# Reshaping a minibinder against the protease Prp

An asparagine offered its polar amide from the middle of a largely helical site, flanked by alanines on one side and leucines on the other. The site belonged to the target, the ribosomal processing cysteine protease Prp from a Leptospiraceae bacterium. All structures and outcomes described here were computed, and none was checked by experiment.

Target sequence: MILIRVEANTAHRIVRMEAHGHALLADPGQDVVCAAVSTLVENLANSLEILLGKQPTTRRDTGLLTIQLEEADEQTDLLFASTLLGLRSIARQHPERVKIEQAYTE

Starting minibinder sequence: MLDEVFDFFKDLLKDNPKALKVFEEQEKVAKKHLKKLKKATGGDDEEEKKIMKMALMGAGAAIYVVLADLDGEDAEKAKEAFLKAFDAALNS

A model of the two together, with the target as the first chain:
């Protein structure tokens, strides 16, 4: 099971994405669902930095991939929302493998 | 047939070097994952190709939707169009 958590601030802007998975970064080569999720999350990190000029904090540990954003705006919201379209499509096709949750942080 | 997705987005993004750079990095990452999957599973699984296609379409759509907004275009309309394309791909 890959658990994706999306956290919004009090202004309802997404500021954090976490992907938790049994083999998400350890060996995604044997799990196509982990590979697909990793591709989308890495694209989000690269796009925030290269396309939008933000400085996201990324953490890559065994079974955990996190992106934390200090400055969110309408453009980062669009990037998160568009990335979630891809993630939700994977979750719809593989509901036993991917679950997406939303939380709020103050 | 991931080459068609790569060619489509590279052509779509060709006039924005930053956006093209981001997508080309995803092309490299995707090829690395597919090489590992082929080695582990034999690489002819149609389901694996469909899943990776969805990931690459999602990556390209995310880049394009943001780019449309930066250029003053209708980003919500672009997002809706890609959502319809995702639904069609899942049901085909």
């Amino acid at each position: 099971m890959i658990l994706i958590r999306v956290e919004a601030n009090t202004a309802h802007r997404i500021v954090r994405m976490e992907a938790h998975g049994h083999a998400l970064l350890a060996d995604p080569g044997q799990d196509v669902v982990c590979a697909a999720v990793s591709t989308l999350v890495e694209n989000l990190a690269n796009s925030l930095e290269i396309l939008l000029g933000k400085q996201p904090t990324t953490r890559r540990d065994t079974g955990l991939l996190t992106i934390q954003l200090e400055e969110a705006d309408e453009q980062t919201d669009l990037l998160f929302a568009s990335t979630l379209l891809g993630l939700r499509s994977i979750a719809r096709q593989h509901p036993e493998r991917v679950k997406i949750e939303q939380a709020y942080t103050e | 047939m991931l080459d068609e997705v790569f060619d489509f987005f590279k052509d779509l993004l060709k006039d924005n070097p930053k956006a093209l750079k981001v997508f080309e990095e995803q092309e490299k990452v995707a090829k690395k994952h597919l090489k590992k999957l082929k080695k582990a599973t034999g690489g002819d699984d149609e389901e694996e190709k469909k899943i990776m296609k969805m990931a690459l379409m999602g990556a390209g759509a995310a880049i394009y939707v943001v780019l449309a907004d930066l250029d003053g275009e209708d980003a919500e309309k672009a997002k809706e169009a890609f959502l319809k394309a995702f639904d069609a791909a899942l049901n085909s």

The asparagine, target N43, met helices 2 and 3 of the 92-residue binder, while binder helix 4 lay against target L85, G86 and R92. Each variant was made from the working design, meaning the best binder so far, and compared with it. Changes always refer to the binder.

## Across the helical face

V22P was predicted to impair binding severely. In binder helix 2, the valine had rested against target N46, S47 and I50, but with proline no reliable bound arrangement emerged. Proline lacks the backbone amide hydrogen that a helix uses, so it probably distorted this stretch. The change was dropped.

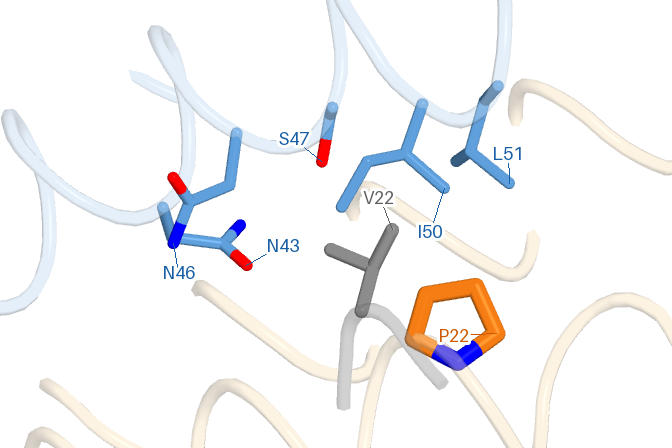
V22P near target N46, S47 and I50, with the old side chain in gray, the new one in orange and target residues in blue. Here and below, any dashes link polar atoms that lie close in one sampled model; some don't hold up in repeat predictions, and the text doesn't count them.

Modelling suggested that G58Q made little difference to recognition of the target. The glycine in binder helix 3 had only grazed target L40, S82 and G86, whereas glutamine packed against target L40 and G86. Meanwhile, binder F86 left target L85, and binder D87 lost its salt bridge to target R92. Gains and losses may have cancelled, and glycine stayed.

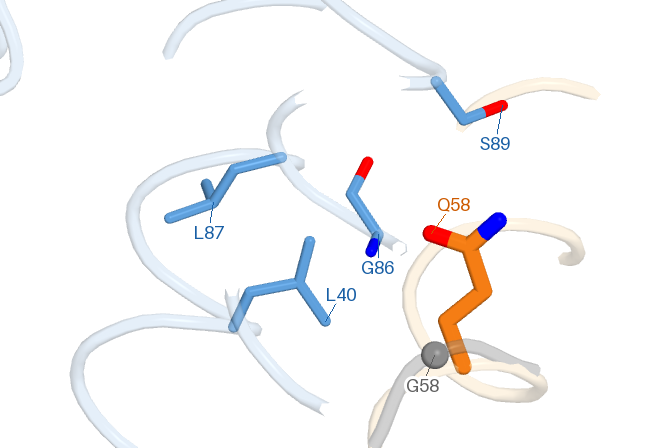
G58Q beside target L40, G86, L87 and S89.

The D87N variant was predicted to engage the target about as strongly as the working design. Replacing the helix 4 carboxylate with a neutral amide turned the salt bridge to target R92 into a hydrogen bond, and binder K18 gained contact with target I50. The negative charge seemed dispensable, but the change was not kept.

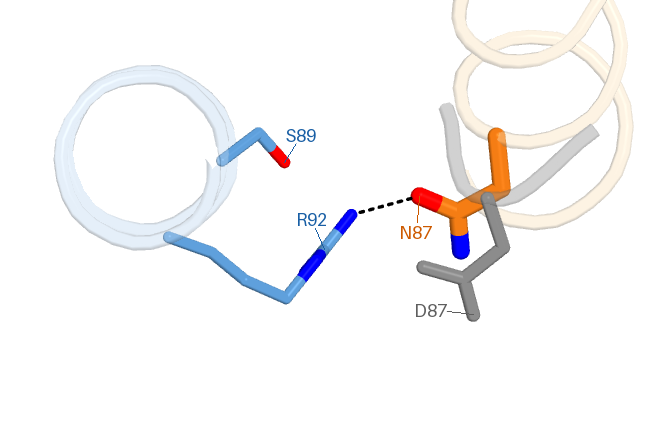
D87N with target S89 and R92.

Q26L+M52Y+I63A brought a large predicted loss of binding. Binder Q26 had touched target N43, binder M52 had covered target V32, A35 and A36, and binder I63 had skimmed target N43, S47 and L51. The variant could not be placed with confidence and was discarded. This result alone could not assign blame among the changes.

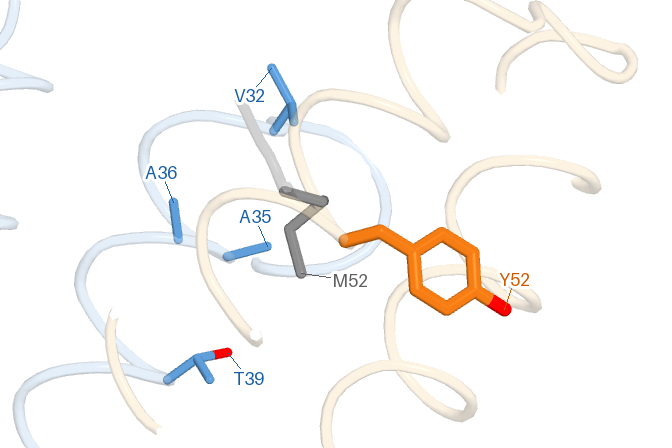
M52Y, from the combined variant, with target V32, A35, A36 and T39.

## Helix 2, the leucine patch and the centre

Modelling suggested that H33R enhanced recognition. Histidine in binder helix 2 had simply leaned on target A35. Arginine kept that contact, reached target S38, and hydrogen-bonded to target T39 and the backbone of target A35, although binder M54 slipped off target Q93. Its length and hydrogen-bond donors probably suited this polar edge. H33R entered the working design.

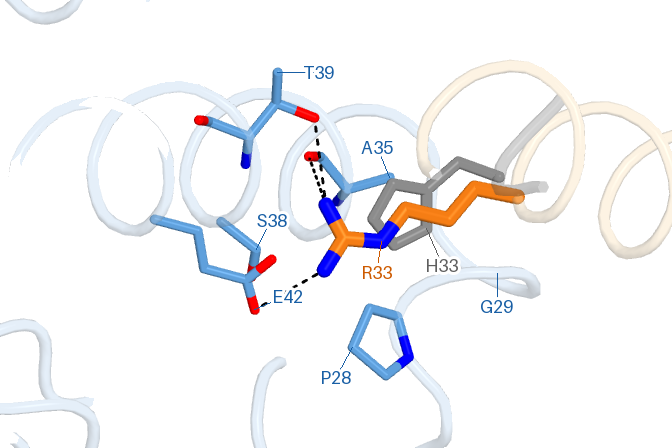
H33R alongside target A35, S38, T39 and E42.

The V66L variant was predicted to bind far less strongly than the working design. Valine in binder helix 3 had nestled among target L51, L52, L78 and L79, and leucine no longer met target L78. Farther away, the binder lost packing on target V32, S38 and S47 while gaining some on target L40 and Q93. The different branching may have shifted how the binder sat. Valine was retained.

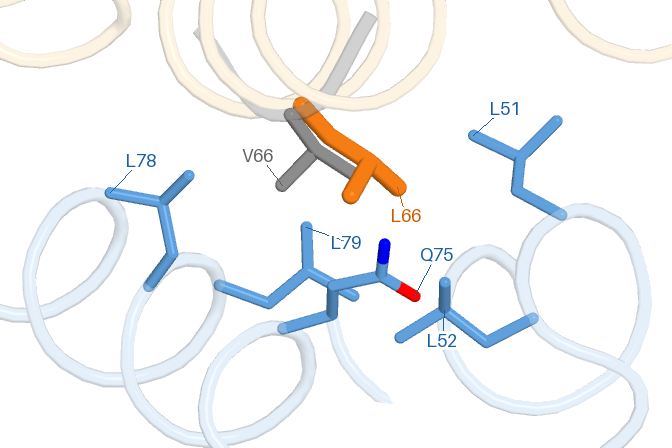
V66L among target L51, L52, L78 and L79.

V66E was a probable major impairment. The valine's fit against the target leucines gave way to a complex with no dependable arrangement. Burying a carboxylate among hydrocarbon side chains costs it its water and offers no partner in return, which plausibly explained the result. The change was rejected.

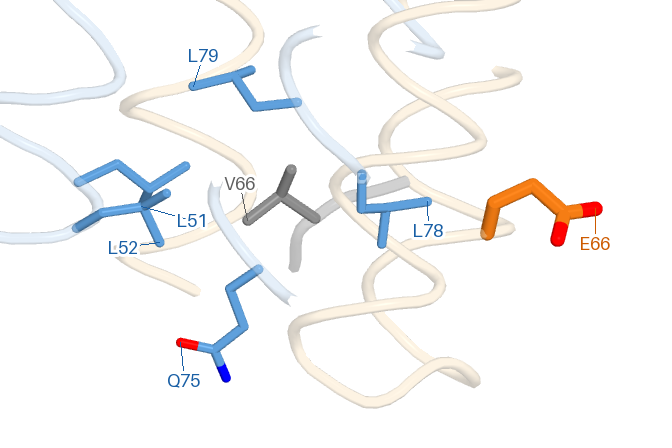
V66E laid onto the earlier design's pose, near target L51, L52, L78 and L79.

The model indicated that A62L greatly hindered recognition. Alanine in binder helix 3 had set its methyl group against target S82, and the leucine variant found no convincing placement. The helices probably approached too closely here to admit a bulky side chain, so alanine remained.

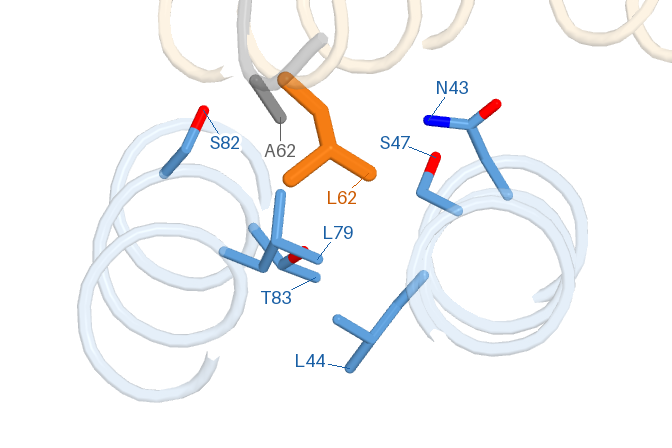
A62L surrounded by target N43, L79, S82 and T83.

The Q26T variant was predicted to engage the target more strongly than the working design. Glutamine in binder helix 2 had only packed against target N43, whereas threonine also hydrogen-bonded to it. Binder K21 and V29 gained contact with target I50 and T39, respectively, and binder R33 moved its hydrogen bond from target T39 to S38. Binder M52 and A55 gave up some packing. A short side chain bearing a hydroxyl apparently matched the central amide well, and Q26T was carried forward with H33R.

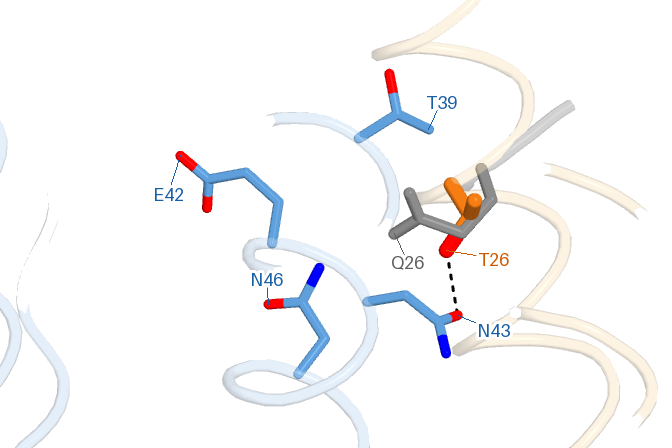
Q26T facing target T39, E42, N43 and N46.

## Around target S82

A62S was a probable wash. Serine preserved the contact with target S82 and added a hydrogen bond to target N43. Unlike leucine, it seemed small enough to fit, but the bond may only have repaid the cost of stripping water from the hydroxyl. It was not adopted.

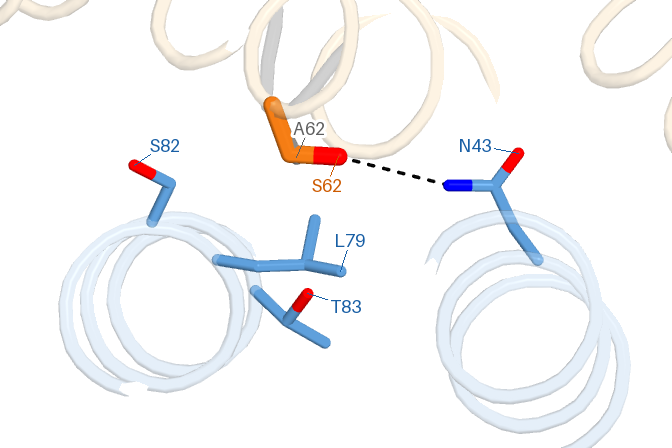
A62S with target N43, L79, S82 and T83.

In the model, F82Y left recognition essentially unaffected. Neither ring at this position in binder helix 4 made a lasting contact with the target, so the added hydroxyl had no steady partner there. The salt bridge from binder D87 to target R92 disappeared at little apparent cost. Phenylalanine stayed.

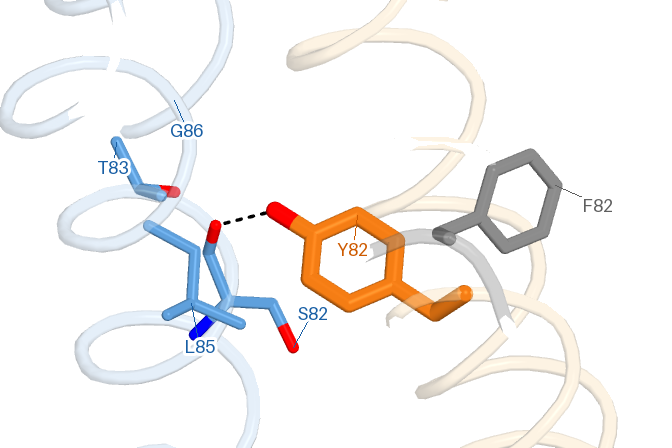
Binder change F82Y near target S82, L85 and G86.

The E48N+A62S+F82Y variant was expected to bind about as strongly as the working design. Binder N48 touched target V32 as the glutamate had, and binder S62 again bonded to target N43. This time binder Y82 reached target L85 and hydrogen-bonded to the backbone of target S82. Binder R33 traded target S38 for T39 and E42, while the backbone of binder A59 lost its bond to target N43. The new polar contacts brought no net benefit, and the variant was set aside.

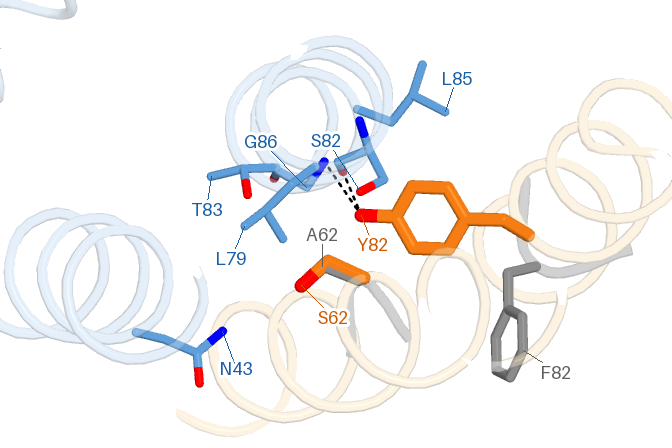
A62S and F82Y with target N43, S82, L85 and G86.

## From the target's loop along helix 3

R33Y+I51V+V66W came out roughly even in predicted binding. Binder Y33 lay against target P28, A35 and S38 without arginine's hydrogen bond, and binder V51 kept isoleucine's contacts with target V32, V33 and H94. Binder W66 held target L51 and L52 but not L78 or L79. Since tryptophan was tolerated in this company, neither bulk nor loss of target L78 fully explained the V66L result. None of these changes was kept.

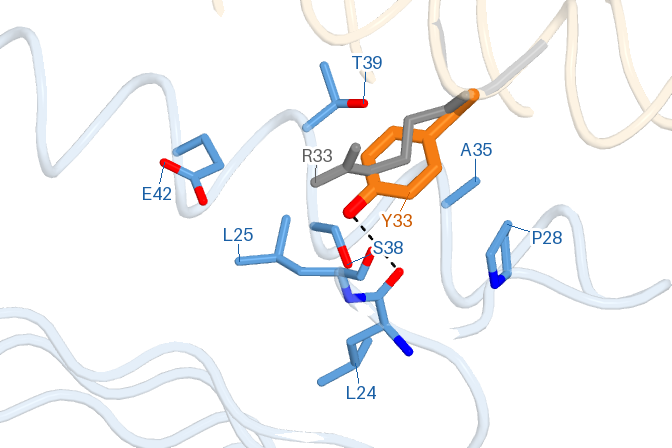
R33Y beside target P28, A35 and S38.

Modelling suggested that M52Y alone sharply hindered recognition. Methionine in binder helix 3 had lain across target A35, A36 and T39, but tyrosine made no stable contact. Binder V29 and D87 also lost their respective partners, target T39 and R92. A rigid ring probably could not follow this surface as a flexible chain did, which may also have hurt the earlier variant containing M52Y. Methionine was retained.

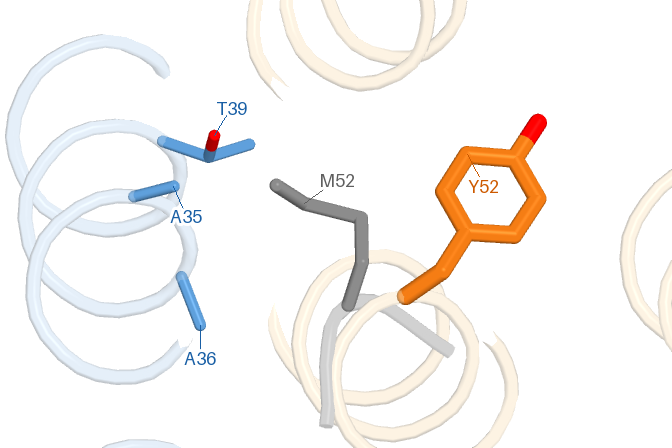
M52Y opposite target A35, A36 and T39.

The K36E variant matched the working design in predicted binding strength. Lysine in binder helix 2 had lacked a steady partner, while glutamate touched target P28. Binder V29 gained target E42, but helix 4 lost contacts with target L85 and R92. Proline offers no complementary charge, so the new contact was probably worth little. The change was left behind.

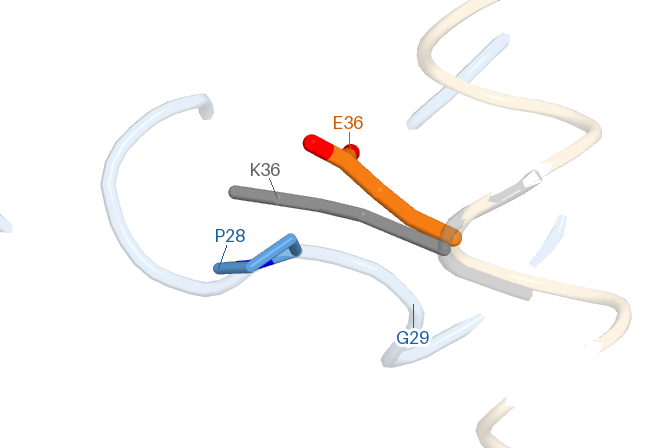
K36E near target P28 and G29.

E47Q+A62P+I63V caused a steep fall in predicted binding. Binder positions 47 and 63 remained only marginally in touch with the target, and binder P62 met target L79 as well as S82. The backbone of binder G58 gained a bond to target S82, but binder V66 left target L78, and binder K79 and F86 left target L85. Proline within helix 3 was a plausible cause, though it was never tested alone. The variant was discarded.

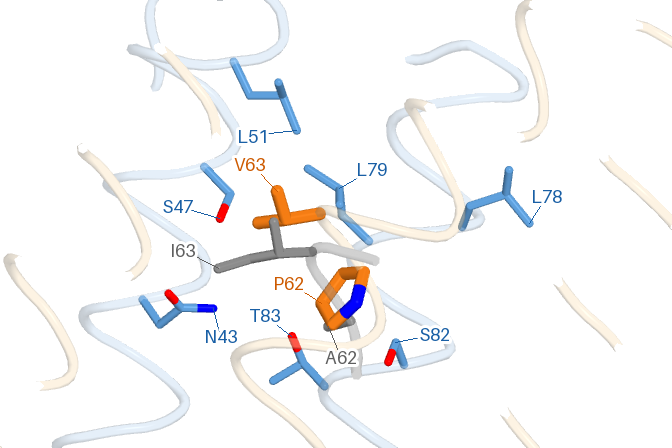
A62P and I63V with target S47, L51, L79 and S82.

## Beside target Q93 and H94

The model suggested that M54L had little effect on recognition. Leucine in binder helix 3 kept methionine's packing on target S89 and I90 but lost target Q93. Binder I51 picked up that glutamine while releasing target V33. Either hydrophobic side chain seemed adequate, and the working design stood.

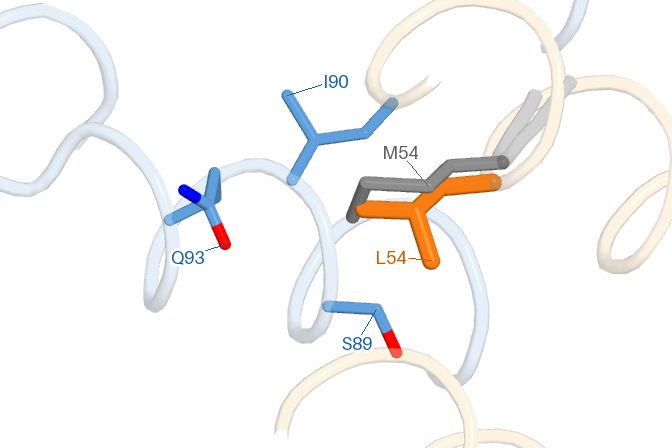
M54L against target S89, I90 and Q93.

The R33Y+I51T+M54R variant was computed to engage the target about as strongly as the working design. Binder T51 kept target V32, left target V33 and hydrogen-bonded to target Q93 and H94. Binder R54 bonded to target S89 and Q93 but gave up target I90, and binder Y33 again exchanged a hydrogen bond for packing. These trades may have balanced, and none was carried forward.

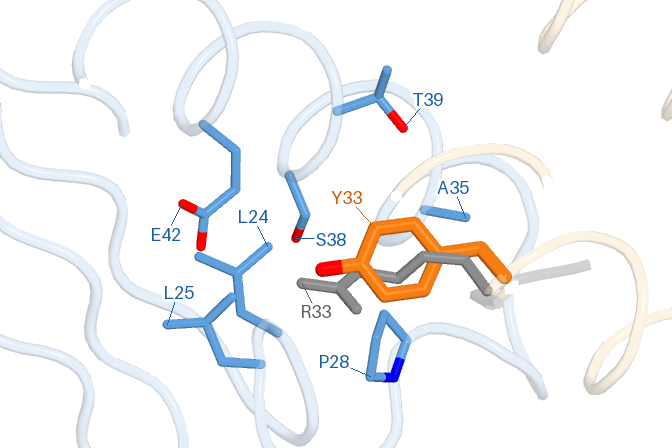
R33Y, from the combined variant, near target P28, A35, S38 and T39.

G42S+I51T+M54L was a probable improvement. Binder position 42, in a loop, had no steady target contact before or after. Binder T51 again replaced some of isoleucine's packing with hydrogen bonds to target Q93 and H94, while binder L54 preserved methionine's contacts with target S89, I90 and Q93. Adding polar bonds while keeping hydrophobic cover may have helped. No single change could take the credit, however, since M54L alone had been neutral and the others were never isolated. All three were kept.

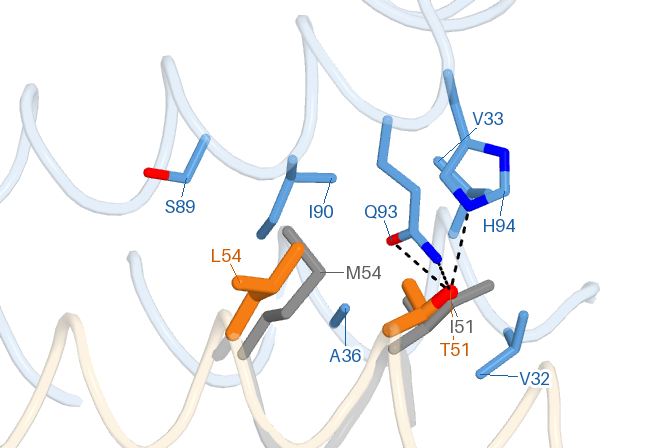
I51T and M54L with target V32, S89, I90, Q93 and H94.

## The whole interface

The best design overall carried Q26T+H33R+G42S+I51T+L54 in place of M54. It was predicted to bind far better than the starting design, and its interface was modelled with confidence.

Final sequence: MLDEVFDFFKDLLKDNPKALKVFEETEKVAKKRLKKLKKATSGDDEEEKKTMKLALMGAGAAIYVVLADLDGEDAEKAKEAFLKAFDAALNS

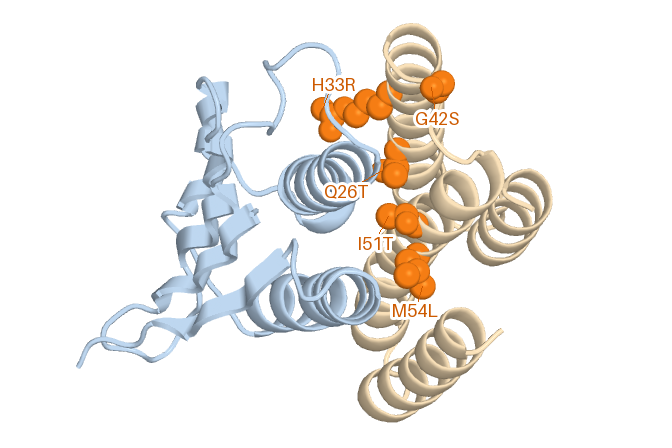
The final complex, with the target in pale blue, the binder in pale orange and side chains that differ from the start as orange spheres.

The predictions favored a closely fitted nonpolar core on the binder: valine at 22 against target I50, flexible methionine at 52 over target A35 and A36, a small residue at 62 against target S82, and valine at 66 in the leucine patch. Leucine or methionine at 54 covered target I90.

Around that core, they favored threonine at 26 bonding to target N43 and arginine at 33 reaching target A35 and S38. Threonine at 51, bonding to target Q93 and H94, was favored in the company of G42S and M54L. Extra contacts from binder positions 36, 58, 62 and 82 brought no net gain, and the charge at 87 appeared optional.

The predictions argued against proline in the contacting helices, tyrosine at 52, leucine at 62, and leucine or glutamate at 66.